Researcher: The target is the citrate lyase acyl carrier protein from Nitrobacter.

Target sequence: MSTWTLVARPEGDGIAADLTIDGGSPLTLGRVEIERLEAALENALAGVDDMYSRISCVNAGNQIVVSVDKITVAALRYDKADLMCSQLKELLAGQGTEFIG

Starting minibinder: SAAERFKREILELLRRLERARRRARRAGERVGRPADSERGRIIRRTVRRRLRRLMAERFGLPPNEEEERLVEELDEESLLEFGRSLHELRRAA

Computed backbone of the complex, before any changes:
Amino acid sequence: MSTWTLVARPEGDGIAADLTIDGGSPLTLGRVEIERLEAALENALAGVDDMYSRISCVNAGNQIVVSVDKITVAALRYDKADLMCSQLKELLAGQGTEFIG
Amino acid sequence: SAAERFKREILELLRRLERARRRARRAGERVGRPADSERGRIIRRTVRRRLRRLMAERFGLPPNEEEERLVEELDEESLLEFGRSLHELRRAA
């Protein structure tokens, strides 16, 4: 069962985040990448595989498989994928800086 | 007119999925119930959110009562099919 820490930080006039999944190497995400991950998770949760950017999310039936640069970084059950998607939305809306999943 | 056609296509798709589900029920087939598992509820919420976003983008209005009802009544498999088709309709418009 995957767990993660998502920590936002200011970056210029925008926002960036460090996403650490299962104690692995932090993934540093700029605003565009945060938006892409949120969109890809939402697509996968609605049955649409999203593989157009370096961040991809594929619906594998009972799990959403998240990959970065074609390397799988997480396989999330639906409730976990939904949670991560919600946390990214909150982060983009400025409604939190540290999230745990 | 293109916007009107797009809106009609969304509603027709929802109605088609509902009719197919109703036909399977009447035939006594094992039909997925409305999506009421945790997985199913997440799928419905996600698809409803996408429909709402698309309707706001294209028409400046929320989905109408029939569209909301149909999304509420579809089973898990039909919701995923709708989500995929909605994605394709958005790209085509």
């Amino acid at each position: 069962m995957s767990t993660w820490t998502l920590v936002a930080r200011p970056e210029g006039d925008g926002i960036a985040a460090d996403l650490t999944i299962d104690g692995g190497s932090p993934l540093t995400l700029g605003r565009v990448e945060i938006e892409r991950l949120e969109a890809a998770l939402e697509n996968a949760l609605a049955g649409v595989d999203d593989m157009y950017s370096r961040i991809s999310c594929v619906n594998a039936g009972n799990q959403i498989v998240v990959s970065v640069d074609k390397i799988t970084v997480a396989a999330l059950r639906y409730d976990k994928a939904d949670l991560m998607c919600s946390q990214l939305k909150e982060l983009l809306a400025g409604q939190g800086t540290e999230f745990i999943g | 007119s293109a916007a009107e056609r797009f809106k009609r296509e969304i509603l027709e798709l929802l109605r088609r999925l509902e009719r197919a589900r109703r036909r399977a029920r009447r035939a006594g087939e094992r039909v997925g119930r409305p999506a009421d598992s945790e997985r199913g509820r997440i799928i419905r919420r996600t698809v409803r959110r996408r429909l709402r976003r698309l309707m706001a983008e294209r028409f400046g209005l929320p989905p109408n009562e029939e569209e909301e009802r149909l999304v509420e009544e579809l089973d898990e498999e039909s919701l995923l099919e709708f989500g995929r088709s909605l994605h394709e309709l958005r790209r085509a418009a």

Modeller: All structures and binding outcomes here are computed rather than measured.

Researcher: Would you expect I42E+R45K to help this binder engage the target?

Modeller: No, it should hinder engagement. In the parent's second helix, I42 rests against target Y78, D79 and D82, while R45 forms a salt bridge with D82. The mutant has no reliable pose. Glutamate beside two aspartates probably invites repulsion, though the lysine could also contribute.

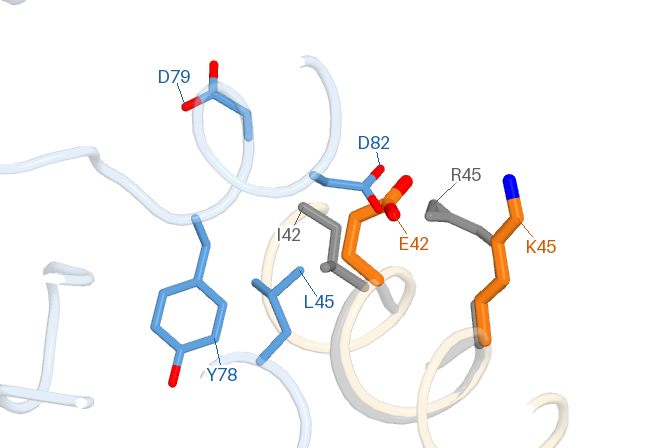
I42E+R45K laid onto the parent's pose near target L45, Y78, D79 and D82, with old side chains gray, new ones orange and target residues blue. The close-ups each come from a single predicted structure, whose polar contacts are dashed; a bond that most other predictions lack is treated as absent in the text.

Researcher: Is it true that R39Y+H87Y would leave binding unaffected?

Modeller: No, predicted binding drops. Binder R39 hydrogen-bonds to the backbone of target G61 and lies against Y78, while H87, in the fourth helix, touches target V48. The mutant's placement is uncertain. Tyrosine may lack arginine's flexible reach to that backbone, but either replacement could be responsible.

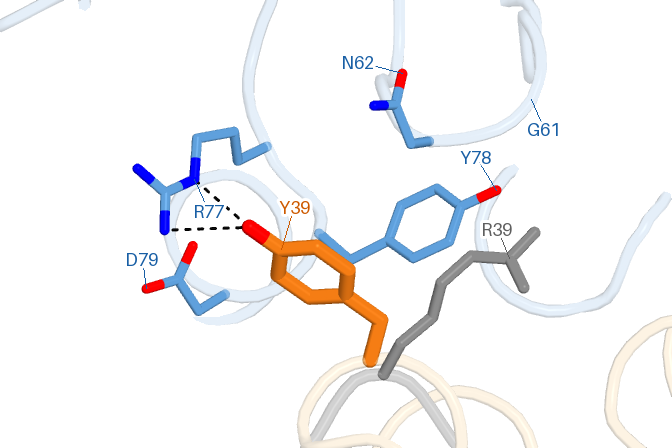
R39Y near target G61, N62 and Y78.

Researcher: Is R50K expected to keep, gain or lose binding?

Modeller: It is likely to gain. In the second helix, R50 makes a salt bridge with target E42 and a hydrogen bond with N43. Lysine keeps the hydrogen bond and trades the bridge for close contact with target E42 and A46, so its slimmer tip may fit better. This becomes the parent.

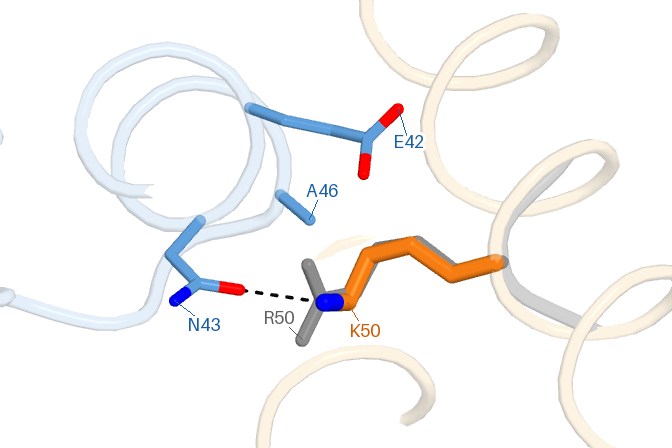
R50K beside target E42, N43 and A46.

Researcher: Rate T46N+R49K as a modification to binding.

Modeller: Harmful, most likely. Binder T46 nestles against target E42, L45 and A46, and R49 pairs with E42 while lying against the like-charged K89. No dependable pose emerges for the mutant. Asparagine may be too polar for threonine's niche, although the lysine's share is unknown.

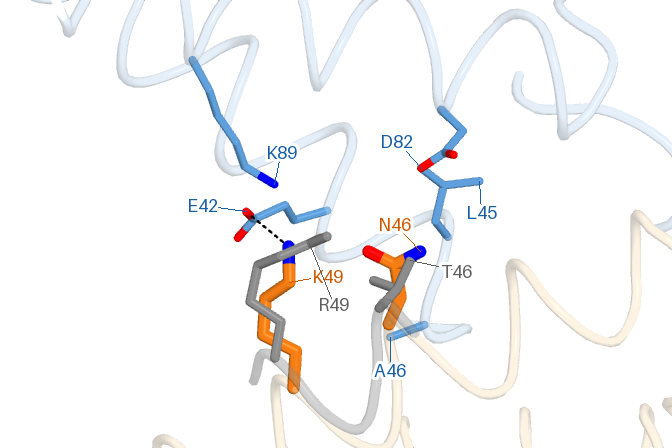
T46N+R49K near target E42, L45, A46 and K89.

Researcher: Say whether K50L raises binding.

Modeller: It doesn't; it lowers predicted binding. The mutant's pose is unresolved, but leucine cannot offer lysine's hydrogen bond to target N43 or a positive charge near E42, which plausibly explains the loss.

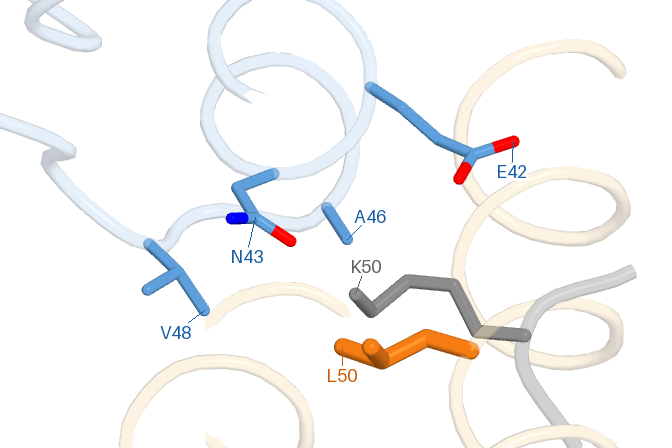
K50L near target E42, N43 and A46.

Researcher: Weaker or stronger: the binder with E38R+K50F?

Modeller: Much weaker, by prediction. Binder E38 sits near target D79, so arginine could in principle relieve a repulsion. However, phenylalanine removes K50's hydrogen bond to target N43. With two changes and no trustworthy pose, I can't separate their effects.

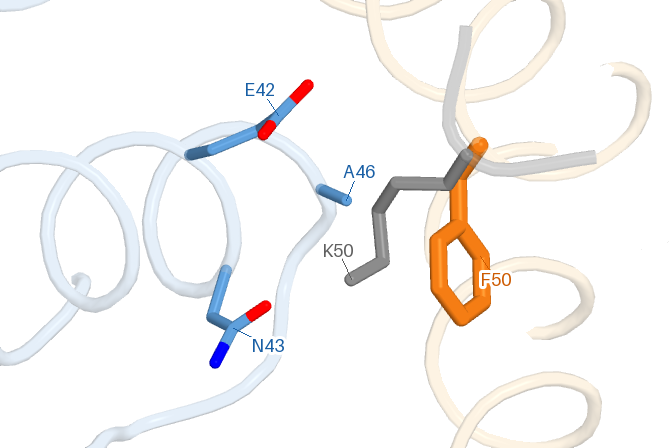
K50F near target E42, N43 and A46.

Researcher: Would you expect E67I+V71L to help engagement?

Modeller: Yes, it should help greatly. Both positions are in the binder's third helix, and neither touches the target consistently before or after, so contacts don't explain the gain. The added hydrophobic bulk might steady the binder's own fold. Both replacements join the parent.

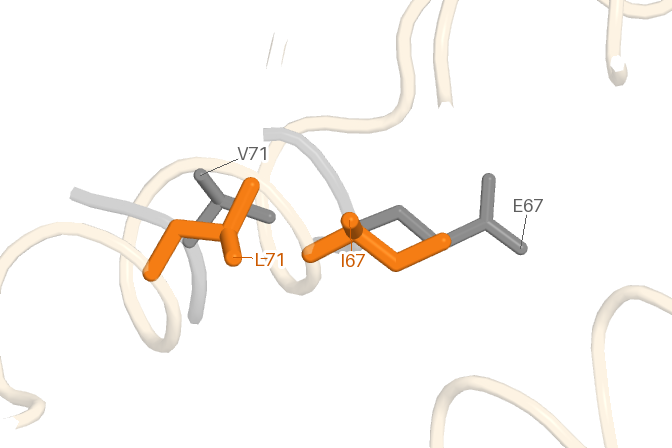
E67I+V71L, with no target residue close enough to draw.

Researcher: Would R49L+I67E leave binding unaffected?

Modeller: No, binding is predicted to drop. Leucine gives up R49's salt bridge and only grazes target E42 and K89, while binder K50 also loses its contact with E42. The bridge may be worth the repulsion from K89. But position 67, still away from the target, reverts to glutamate, which could also account for the drop.

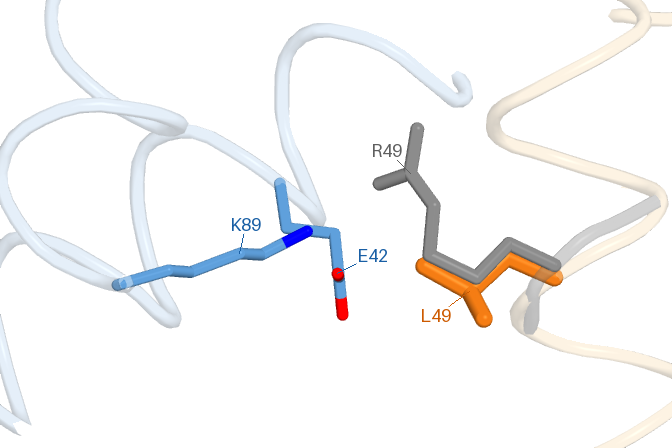
R49L near target E42 and K89.

Researcher: Should L13I+E76D keep, gain or lose binding?

Modeller: It is likely to gain. These positions, in the binder's first and fourth helices, make no lasting target contact in either design. Yet binder L80 now settles against target A46 and G47, suggesting a subtle shift in how the fourth helix sits. The pair is carried forward.

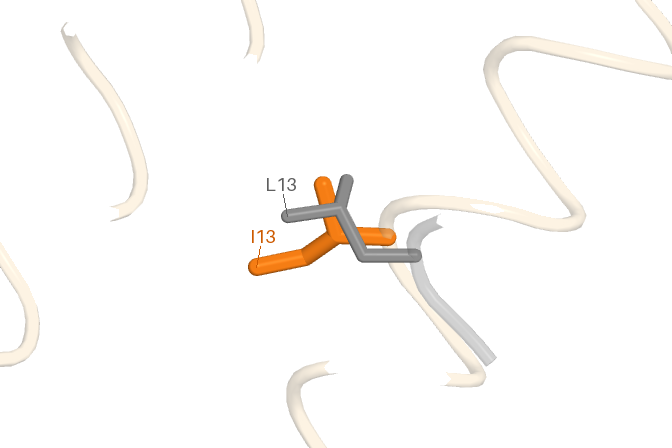
L13I, with no target residue close enough to draw.

Researcher: How would you rate T46S?

Modeller: Most likely harmful to binding. Serine still touches target L45 and A46 but no longer E42. Binder K50 also loses its packing against target E42 and A46, and L80 against G47. Threonine's extra methyl group seems to help seat the surrounding interface.

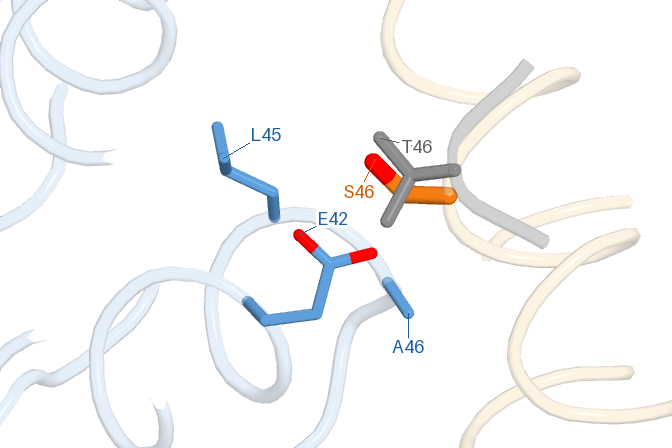
T46S beside target E42, L45 and A46.

Researcher: Does I43V+R84K raise binding?

Modeller: It doesn't; modelled binding falls. Like their predecessors, binder V43 touches target Y78 and K84 touches target G47. Elsewhere, though, binder R39 loses its hydrogen bond to G61, and L80 leaves target A46. The smaller side chains may keep their partners while letting the wider fit slip.

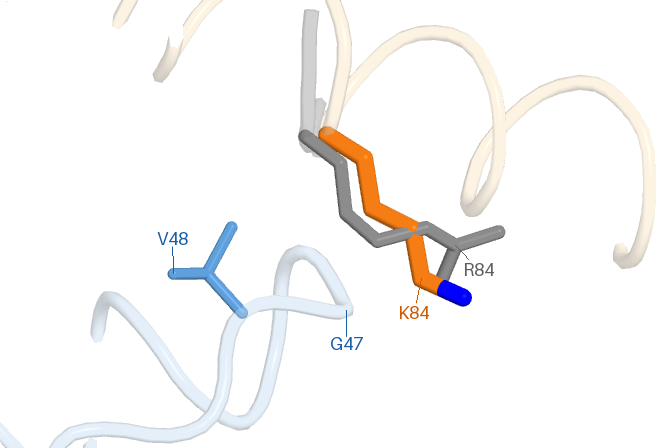
R84K beside target G47 and V48.

Researcher: Weaker or stronger with L80K?

Modeller: Far weaker, as computed. Lysine keeps leucine's contact with target G47 but loses A46. Binder R39's bond to G61 and R84's contact with G47 go too. Alanine and glycine offer no countercharge, so this patch probably prefers a hydrophobic partner.

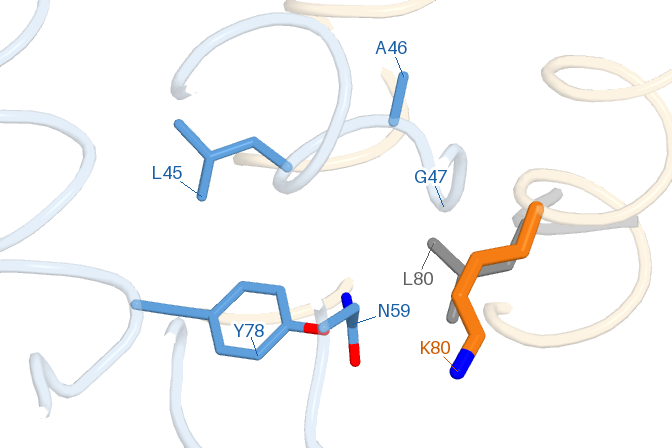
L80K near target L45, A46 and G47.

Researcher: Would you expect L80R+H87R to help engagement?

Modeller: No, it should hinder it severely. The parent's L80 and H87 cover target A46, G47 and V48, and the mutant has no convincing pose. Charged side chains probably suit this nonpolar stretch poorly, in line with L80K, though neither arginine is examined alone.

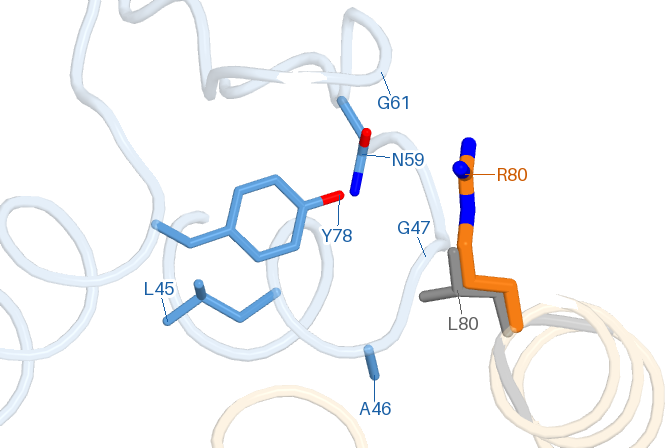
L80R near target L45, A46 and G47.

Researcher: Is binding unaffected by R39F+R53Y?

Modeller: No, predicted binding drops sharply. Phenylalanine cannot make R39's hydrogen bond to target G61, and tyrosine cannot make the salt bridge from R53, further along the second helix, to target E42. Either loss might matter, but the pose is too uncertain to tell.

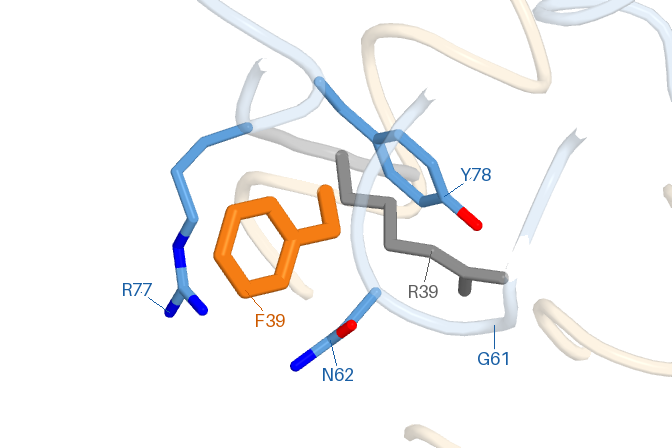
R39F near target G61, N62 and Y78.

Researcher: Is I42M+K50L expected to keep, gain or lose binding?

Modeller: It is likely to lose a great deal. Methionine puts a longer, more flexible chain where isoleucine meets target Y78, D79 and D82, and leucine removes the bond to target N43. The mutant cannot be placed reliably. K50L was already unfavorable in an earlier parent, so methionine's part is unclear.

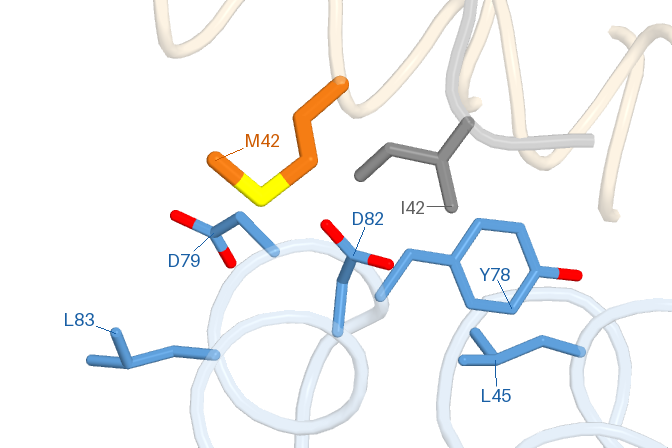
I42M near target Y78, D79 and D82.

Researcher: Rate K50F on its own.

Modeller: Very harmful to binding, most likely. Lysine reaches target E42, N43 and A46, whereas phenylalanine holds no stable contact, and binder L80 loses target G47 as well. Together with K50L, this suggests the site wants a positive hydrogen-bond donor rather than hydrophobic bulk.

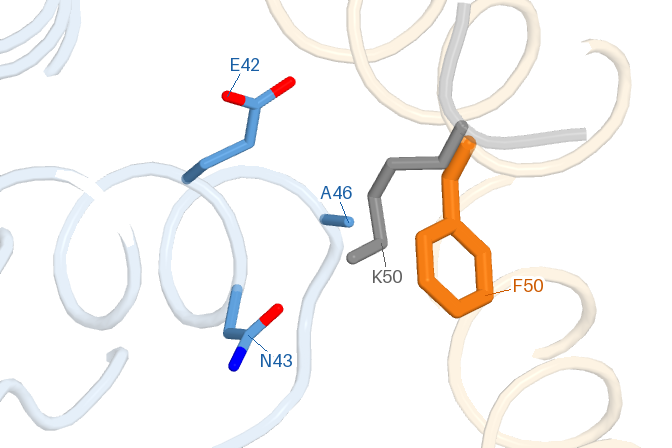
K50F near target E42, N43 and A46.

Researcher: Say whether R39Y+I42V raises binding.

Modeller: It doesn't; predicted binding is far lower. Both parent residues lean on target Y78, and R39 also bonds to G61. The mutant's pose is undetermined. Swapping arginine for a ring while shortening isoleucine may undo that cluster, with neither change singled out.

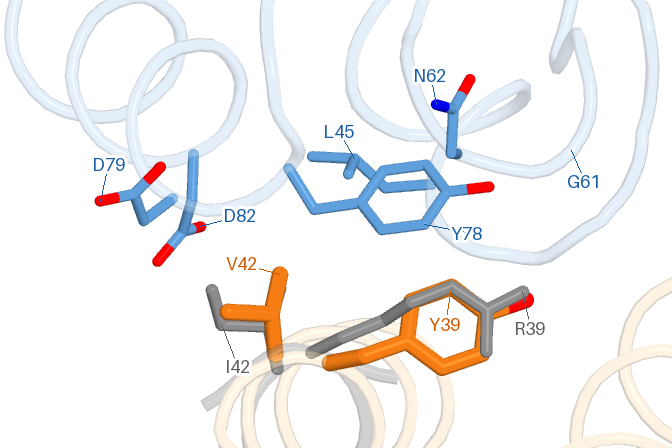
R39Y+I42V near target G61, Y78, D79 and D82.

Researcher: Which design is best overall?

Modeller: The one carrying L13I+R50K+E67I+V71L+E76D. It is predicted to bind far better than the start, with a confidently modelled interface, although only one of its replacements touches the target.

Final sequence: SAAERFKREILEILRRLERARRRARRAGERVGRPADSERGRIIRRTVRRKLRRLMAERFGLPPNEEIERLLEELDDESLLEFGRSLHELRRAA

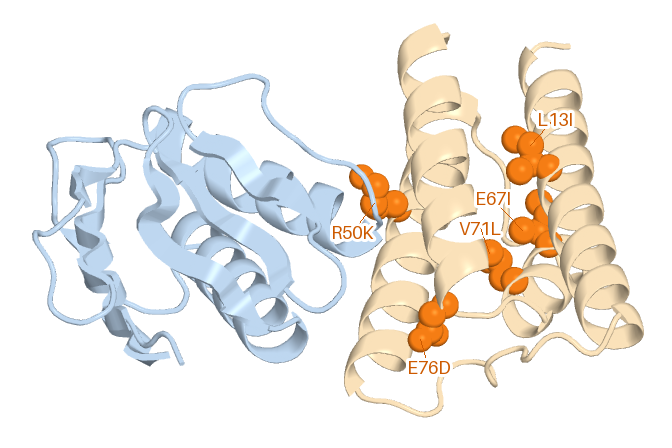
The final complex, with the target pale blue, the binder pale orange and side chains that differ from the start as orange spheres.

Researcher: What does this target want from a binder?

Modeller: The predictions favor a second helix that combines positive side chains with snug packing. Binder R49 and R53 pair with target E42, R45 pairs with D82, and R39 reaches the G61 backbone. Binder I42 and I43 lie against target Y78, and V47 against target A46. In the fourth helix, L80, R84 and H87 cover target A46 through V48. Beyond the interface, the pairs I67 with L71 and I13 with D76 are favored, perhaps for shaping the fold.

Single replacements give the clearest preferences on the binder: lysine at 50 over arginine, leucine or phenylalanine, threonine over serine at 46, and leucine over lysine at 80. More tentatively, since these come only from pairs, the predictions favor avoiding aromatics at 39, an acid at 42 and the loss of the arginines facing target E42.